# Designing a nanobody against a YcfA family protein

The target is a bacterial YcfA family protein.

Target sequence: MSEDRFMRGNEFIKKIQKLAKKRGISETVNSSRGKGSHVTLYFGERLTIVRNPKDELKTGTLKAMLSQLGITQNDLNDV

Starting nanobody, numbered sequentially along the chain: QVQLQESGGGLVQAGGSLRLSCAASGNISSFDLMGWYRQAPGKEREFVAAITDDGRTSYADSVKGRFTISRDNAKNTVYLQMNSLKPEDTAVYYCASDQVGYWGQGTQVTVSS

Backbone model:
């Protein structure tokens, strides 16, 4: 049945990488230096931050990250 | 805890300019991403621009080339310079910190034709 669990930051990164490949656009992951465990994720000319990639993303955080990258929940669901 | 206060909105003719400010209380330099969002009546809140703590920027397609986001960490302030304004830019503009859900009260921008 449905697997209703929160997506983790690492899972989000992997899905964005797949989406970038599917769309033929650039994608880069940069680890922040000296700033703990956050990651800067570039998607074309857009970017977002993934804090603590092992942690679950709250719904509001996920919505903000999608908006920053200019993509929808459906875009993530297709990868 | 962070508190955000937007200012600088107003009424402006199409083609005009405005500069928005977002004053932050707390240690804004510890946040990795600060940004601006906007919401027009009857529409969803939408992303406008973001800036990282080290100055990298990202813009929505609709404002790229017309809007410039910047930050002054010494003043705990983020700015949005809005040039070549269009009626479609009419909205309440909100400053936000990354991922933690802090929002300001908003400042109204109205662009008349």
């Amino acid at each position: 049945m449905s697997e209703d669990r929160f997506m983790r930051g690492n899972e989000f990164i992997k899905k964005i990488q797949k989406l970038a490949k599917k769309r033929g656009i650039s994608e880069t992951v940069n680890s922040s230096r000296g700033k703990g465990s956050h990651v800067t994720l570039y998607f074309g000319e857009r970017l977002t931050i993934v804090r603590n990639p092992k942690d679950e993303l709250k719904t509001g955080t996920l919505k903000a990250m999608l908006s920053q990258l200019g993509i929808t929940q459906n875009d993530l669901n297709d990868v | 805890q962070v508190q955000l206060q937007e200012s600088g909105g107003g009424l402006v003719q199409a083609g005009g300019s405005l500069r928005l400010s977002c004053a932050a209380s707390g240690n804004i330099s510890s946040f990795d991403l600060m940004g601006w969002y906007r919401q027009a009546p009857g529409k969803e809140r939408e992303f406008v621009a973001a800036i990282t703590d080290d100055g990298r920027t990202s813009y929505a397609d609709s404002v790229k080339g017309r809007f410039t986001i910047s930050r002054d960490n010494a003043k705990n302030t983020v700015y949005l310079q809005m040039n070549s304004l269009k009626p479609e830019d009419t909205a309440v503009y909100y400053c936000a910190s990354d991922q933690v859900g802090y929002w300001g009260q908003g400042t109204q921008v109205t662009v008349s034709s």

All structures and effects on binding described here are computer predictions, with no laboratory measurement behind them.

## CDR1 and its neighbors around target I49

Q: Binder L33, in CDR1, packs against target L47 and I49. What does L33→N do?

A: Predicted binding is greatly reduced, and the starting design remains the template for the next mutation. No reliable pose emerges. Asparagine is close to leucine in size but polar, so it probably suits these hydrophobic strand residues poorly.

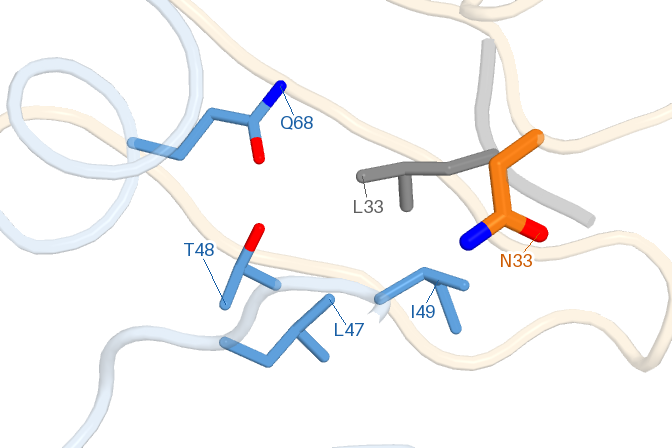
L33→N overlaid on the earlier pose near target L47, I49 and Q68, with the old side chain gray, the new one orange and target residues blue. Dashes in these pictures mark polar contacts in a single prediction; the text counts only contacts that most of the models share.

Q: Binder D32 in CDR1 hydrogen-bonds to target H38 and forms a salt bridge with R51. Binder Q99 in CDR3 hydrogen-bonds to the target's I49 backbone and touches T61. How does D32→L + Q99→H fare?

A: Predicted binding is stronger, and this design becomes the template. L32 trades the polar bonds for packing on target H38, I49 and R51. H99 keeps the backbone bond and packs on I49 and the helix residues T61, A64 and M65. Binder S30 also gains a backbone hydrogen bond to target R51. Broader packing likely explains the gain, though neither mutation can be credited alone.

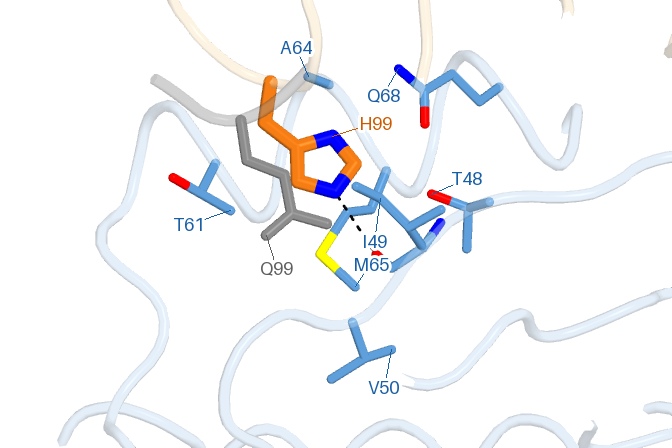
Q99→H beside target I49, T61, A64 and M65.

Q: Binder T52 in CDR2 rests on target L47, while binder H99 spans I49 and the helix. What follows from T52→W + H99→Q?

A: The pair is computed to be highly unfavorable and is dropped. The model cannot place the binder with confidence. Since the starting design docked with Q99, suspicion falls mainly on tryptophan, which may be too large for the space beside target L47.

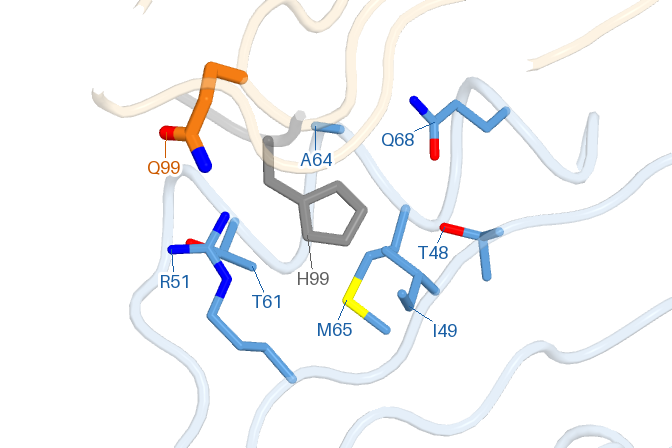
H99→Q near target I49, T61, A64 and M65.

## CDR2 and the flanking loops

Q: In the template, binder L33 touches target I49, and binder R56 in CDR2 lies against target Y42. What about L33→V + R56→E?

A: Predicted binding is weaker, so the template stays. V33 still touches target I49, E56 packs on and hydrogen-bonds to Y42, and binder H99 gains a hydrogen bond to Q68. These contacts do not explain the loss, although the shorter valine may fill its space less well.

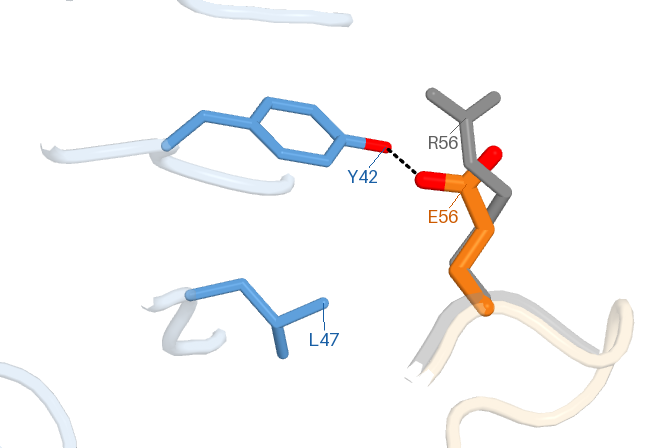
R56→E beside target Y42 and L47.

Q: Binder Y59 in CDR2 hydrogen-bonds to target R46 through its backbone. Does Y59→E matter?

A: Predicted binding is essentially unchanged, and the mutation is not kept. E59 makes the same bond, though binder S30 loses its link to target R51. A contact made by the main chain plausibly depends little on the side chain.

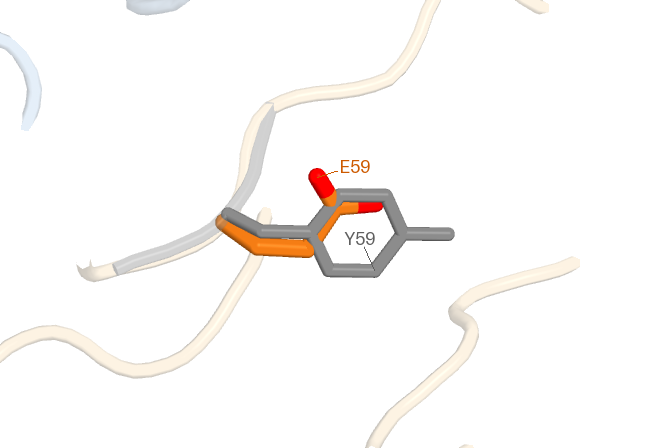
Y59→E, with no target residue close enough to be drawn.

Q: Binder L32 packs on target H38, I49 and R51, and binder L33 on I49. What is the effect of L32→W + L33→V?

A: Together they are predicted to destabilize the complex severely, and the template stands. No dependable pose is found. V33 still allowed docking in an earlier trial, so tryptophan's bulky double ring is the likelier problem, perhaps aggravated by the valine.

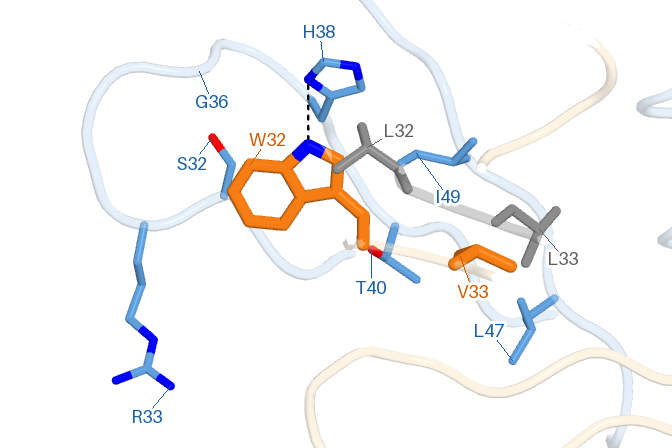
L32→W + L33→V near target H38, T40, L47 and I49.

Q: Binder D54 in CDR2 forms a salt bridge with target R33, and binder D98 in CDR3 forms one with target R51. How does D54→Q + D98→W turn out?

A: Predicted binding is much weaker, and both mutations are discarded. Q54 has no lasting contact, while W98 packs on target I49, T61, M65 and Q68. Binder F47 gains a backbone bond to target S67, but binder S30 and L32 lose touch with R51, and S58 stops packing on R46. The new packing apparently cannot make up for the lost charge pairing and disturbed neighbors.

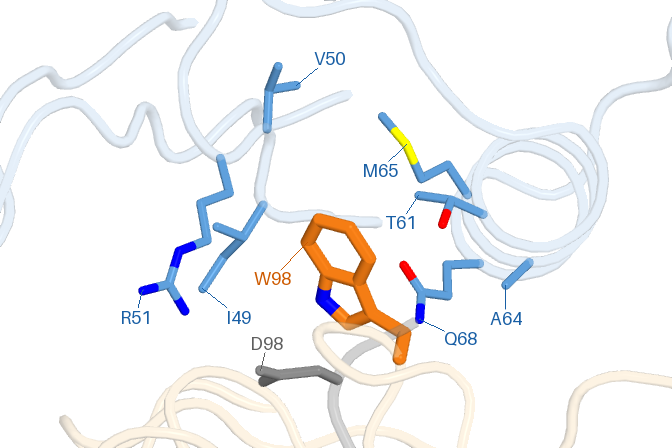
D98→W among target I49, R51, T61, M65 and Q68.

Q: Binder T52 packs on target L47. What happens with the similarly shaped side chain of T52→V?

A: The mutation is predicted to weaken binding and is not carried forward. V52 still packs on target L47, and binder L33 now touches T48, but binder S58 loses its hydrogen bond to the L47 backbone. Threonine's hydroxyl, which valine lacks, may help hold CDR2 in position for that bond.

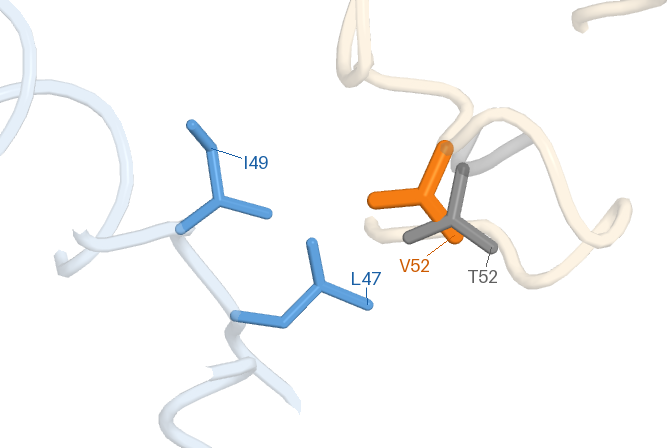
T52→V beside target L47 and I49.

Q: Binder L33 contacts target I49, and binder R56 contacts target Y42. What comes of L33→R + R56→Q?

A: Predicted binding is sharply reduced, so the template is retained. The binder has no trustworthy pose. A long, charged residue at 33 probably suits the hydrophobic patch badly, though this trial cannot separate the two mutations.

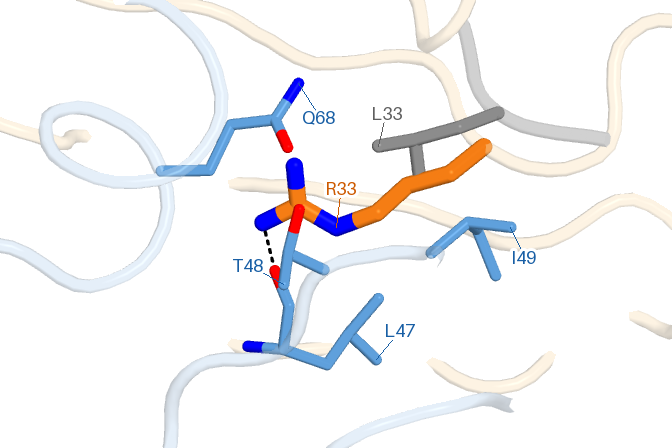
L33→R near target L47, T48, I49 and Q68.

Q: Binder L32 lies against target H38, I49 and R51, and binder R56 against Y42. How does L32→N + R56→V compare?

A: This combination is computed to be unfavorable and is set aside. N32 hydrogen-bonds to target H38 and R51 and still packs on H38 and I49. Binder V56 and L33 both touch target L47, while binder S58 switches its hydrogen bond from the L47 backbone to that of E45. Either this shift or the loss of hydrophobic surface at 32 could be responsible.

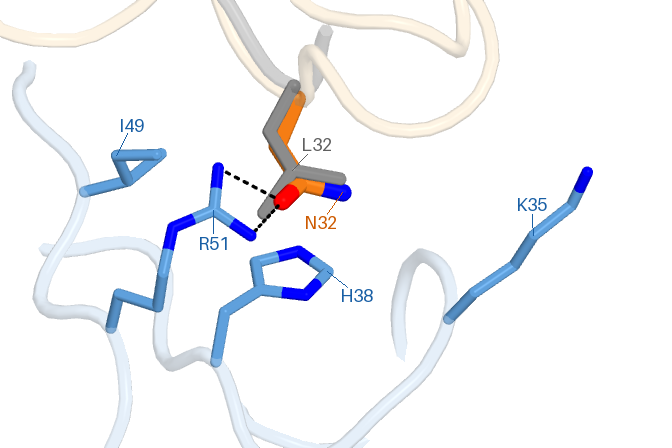
L32→N beside target K35, H38, I49 and R51.

## The edges of the interface

Q: Binder G101 in CDR3 has no persistent contact with the target. What does G101→D change?

A: Predicted binding is improved, and this design becomes the template. D101 makes no persistent contact either, and binder S30 loses its bond to target R51, so direct contacts do not account for the result. The negative charge may complement nearby R51, or replacing glycine may stiffen the loop.

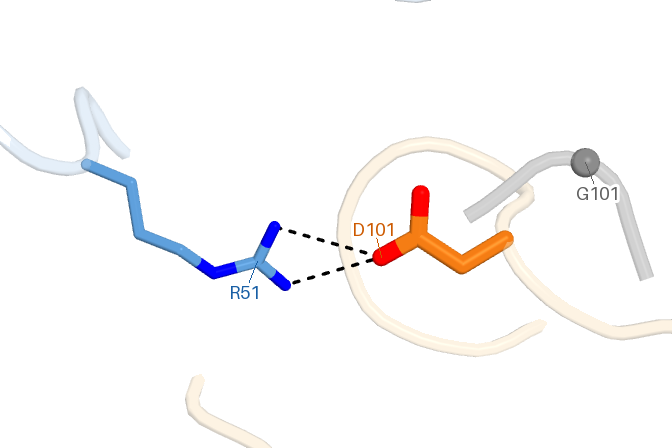
G101→D near target R51, with the old binder overlaid on the new pose.

Q: Binder R56 now only grazes target Y42 and L47. What is the result of R56→G?

A: Predicted binding is about the same, and the template keeps R56. G56 just brushes target L47. The arginine side chain seems to contribute little, which suggests that its partner mutations mattered more in the earlier paired trials.

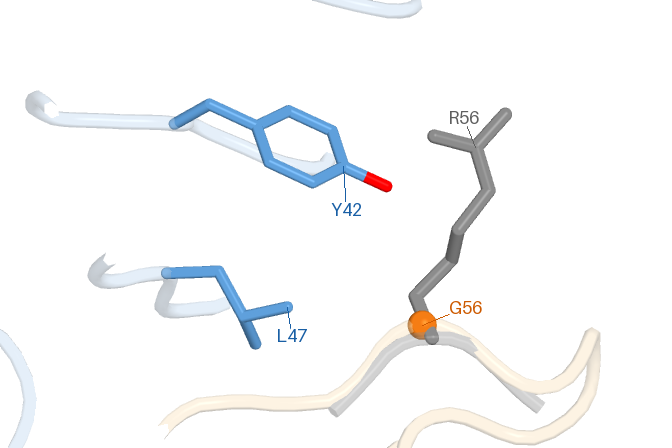
R56→G near target Y42 and L47.

## CDR1 and CDR2 along the target's strands

Q: Binder L33 still packs on target I49. What does L33→R do by itself?

A: It is predicted to destabilize the complex greatly and is not adopted. R33 leaves target I49, packs on L47 and Q68, and hydrogen-bonds to the L47 backbone. In the binder's framework, Y37 loses its bond to target Q68, and F47 moves from S67 and Q68 to R46. Binder S30 regains target R51, and R56 touches N30. Arginine appears to dislodge the framework from the helix, and the trial shows that this mutation alone is enough for a large predicted loss.

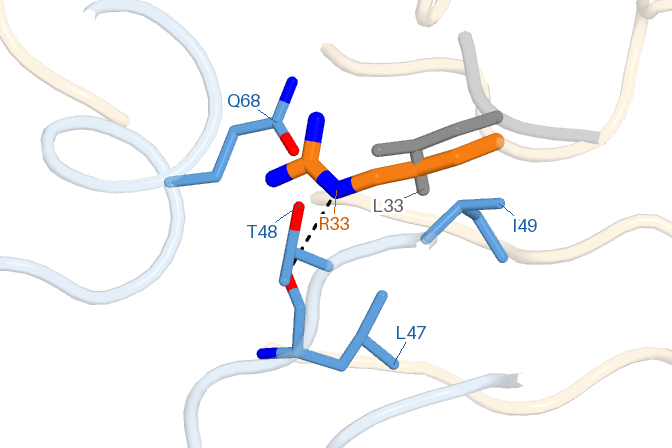
L33→R among target L47, T48, I49 and Q68.

Q: Binder R56 skims target Y42 and L47. Binder S58 in CDR2 packs on target R46 and L47 and hydrogen-bonds to the L47 backbone. How does R56→N + S58→G fare?

A: Predicted binding is weaker, leaving the template as it is. N56 packs on and hydrogen-bonds to target Y42, and binder F47 and K64 gain packing on R46 and E45, respectively. G58, however, loses the backbone bond and makes only faint contact with E45 and L47. Since position 56 tolerated glycine, losing the serine is the likelier cause.

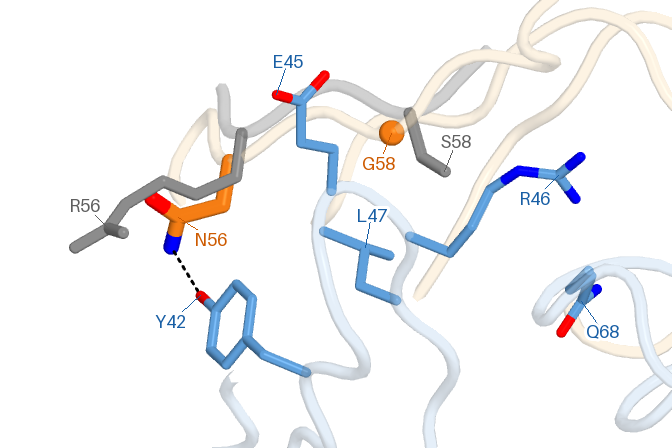
R56→N + S58→G beside target Y42, E45, R46 and L47.

Q: Binder L32 packs on target H38, I49 and R51, while binder V100 in CDR3 lightly touches target A64. What follows from L32→F + V100→G?

A: The pair is predicted to strengthen binding and becomes the template. F32 keeps leucine's contacts and also reaches target K35, while G100 makes no lasting contact. A single flat ring may cover this surface well without tryptophan's bulk, though glycine could also help by letting CDR3 adjust.

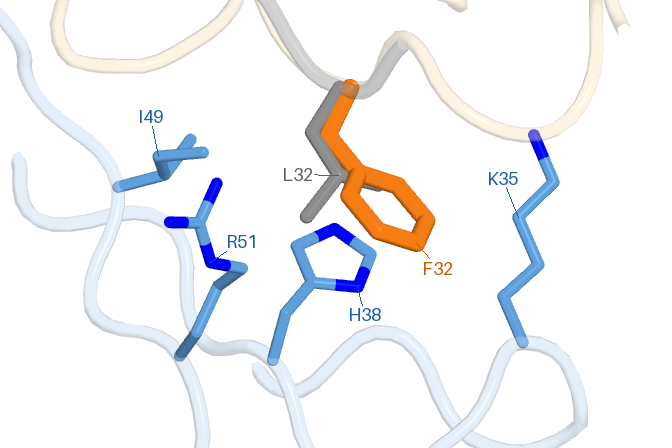
L32→F beside target K35, H38, I49 and R51.

Q: Binder S58 packs on target R46 and L47 and hydrogen-bonds to the L47 backbone. What does S58→D do?

A: Predicted binding is reduced, so S58 stays. D58 keeps the packing and forms a salt bridge with target R46, but the backbone bond is gone. As with glycine, the loss suggests that serine's hydroxyl matters here, apparently more than an added charge pair.

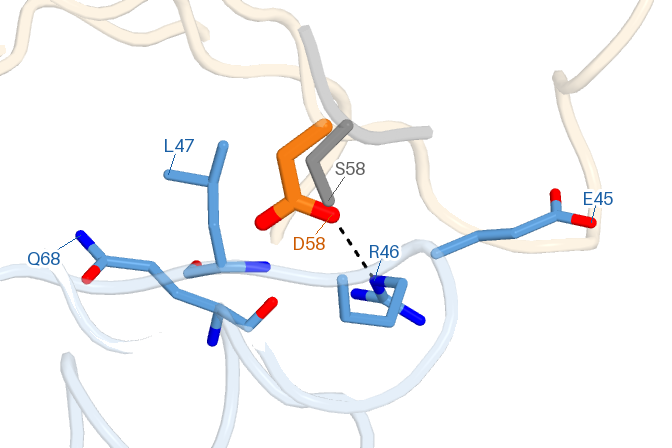
S58→D beside target E45, R46 and L47.

## The interface as a whole

The best design carries D32→F + Q99→H + V100→G + G101→D. Its interface is modelled with confidence, and its predicted binding is much stronger than that of the starting nanobody.

Final sequence: QVQLQESGGGLVQAGGSLRLSCAASGNISSFFLMGWYRQAPGKEREFVAAITDDGRTSYADSVKGRFTISRDNAKNTVYLQMNSLKPEDTAVYYCASDHGDYWGQGTQVTVSS

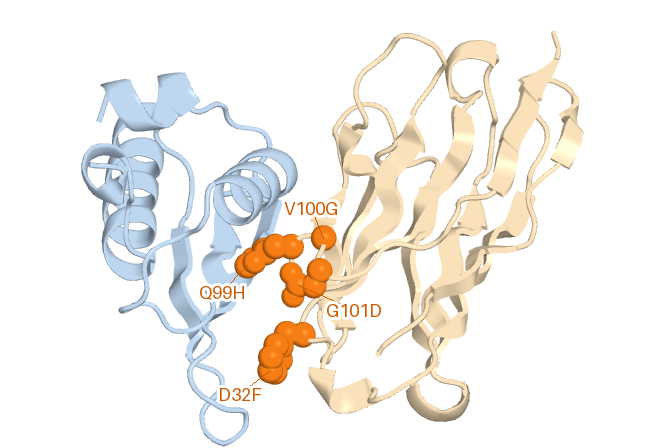
The final complex, with the target pale blue, the binder pale orange and the side chains that differ from the start as orange spheres.

The predictions favor a binder that covers target L47 and I49 with well-fitted nonpolar side chains. Leucine is preferred at binder position 33, and the best designs have leucine or phenylalanine at 32, where phenylalanine spans target K35, H38, I49 and R51. Binder H99 links the I49 backbone to the target's helix, which framework Y37 and F47 also hold at S67 and Q68.

In CDR2, the predictions favor the small hydroxyl-bearing residues T52 and S58, with S58 bonded to the target's L47 backbone. Complementary charges surround this core in the final model: binder D53 pairs with target K35, binder K64 with target E45, and binder D98 and now D101 with target R51. The side chains at binder positions 56 and 59 appear to matter less.

The changes to avoid, by these predictions, are polar or charged residues at binder position 33 and anything that breaks the bond from S58 to the target's backbone. Tryptophan at 32, 52 or 98 also looks risky, although each was tried only alongside another mutation.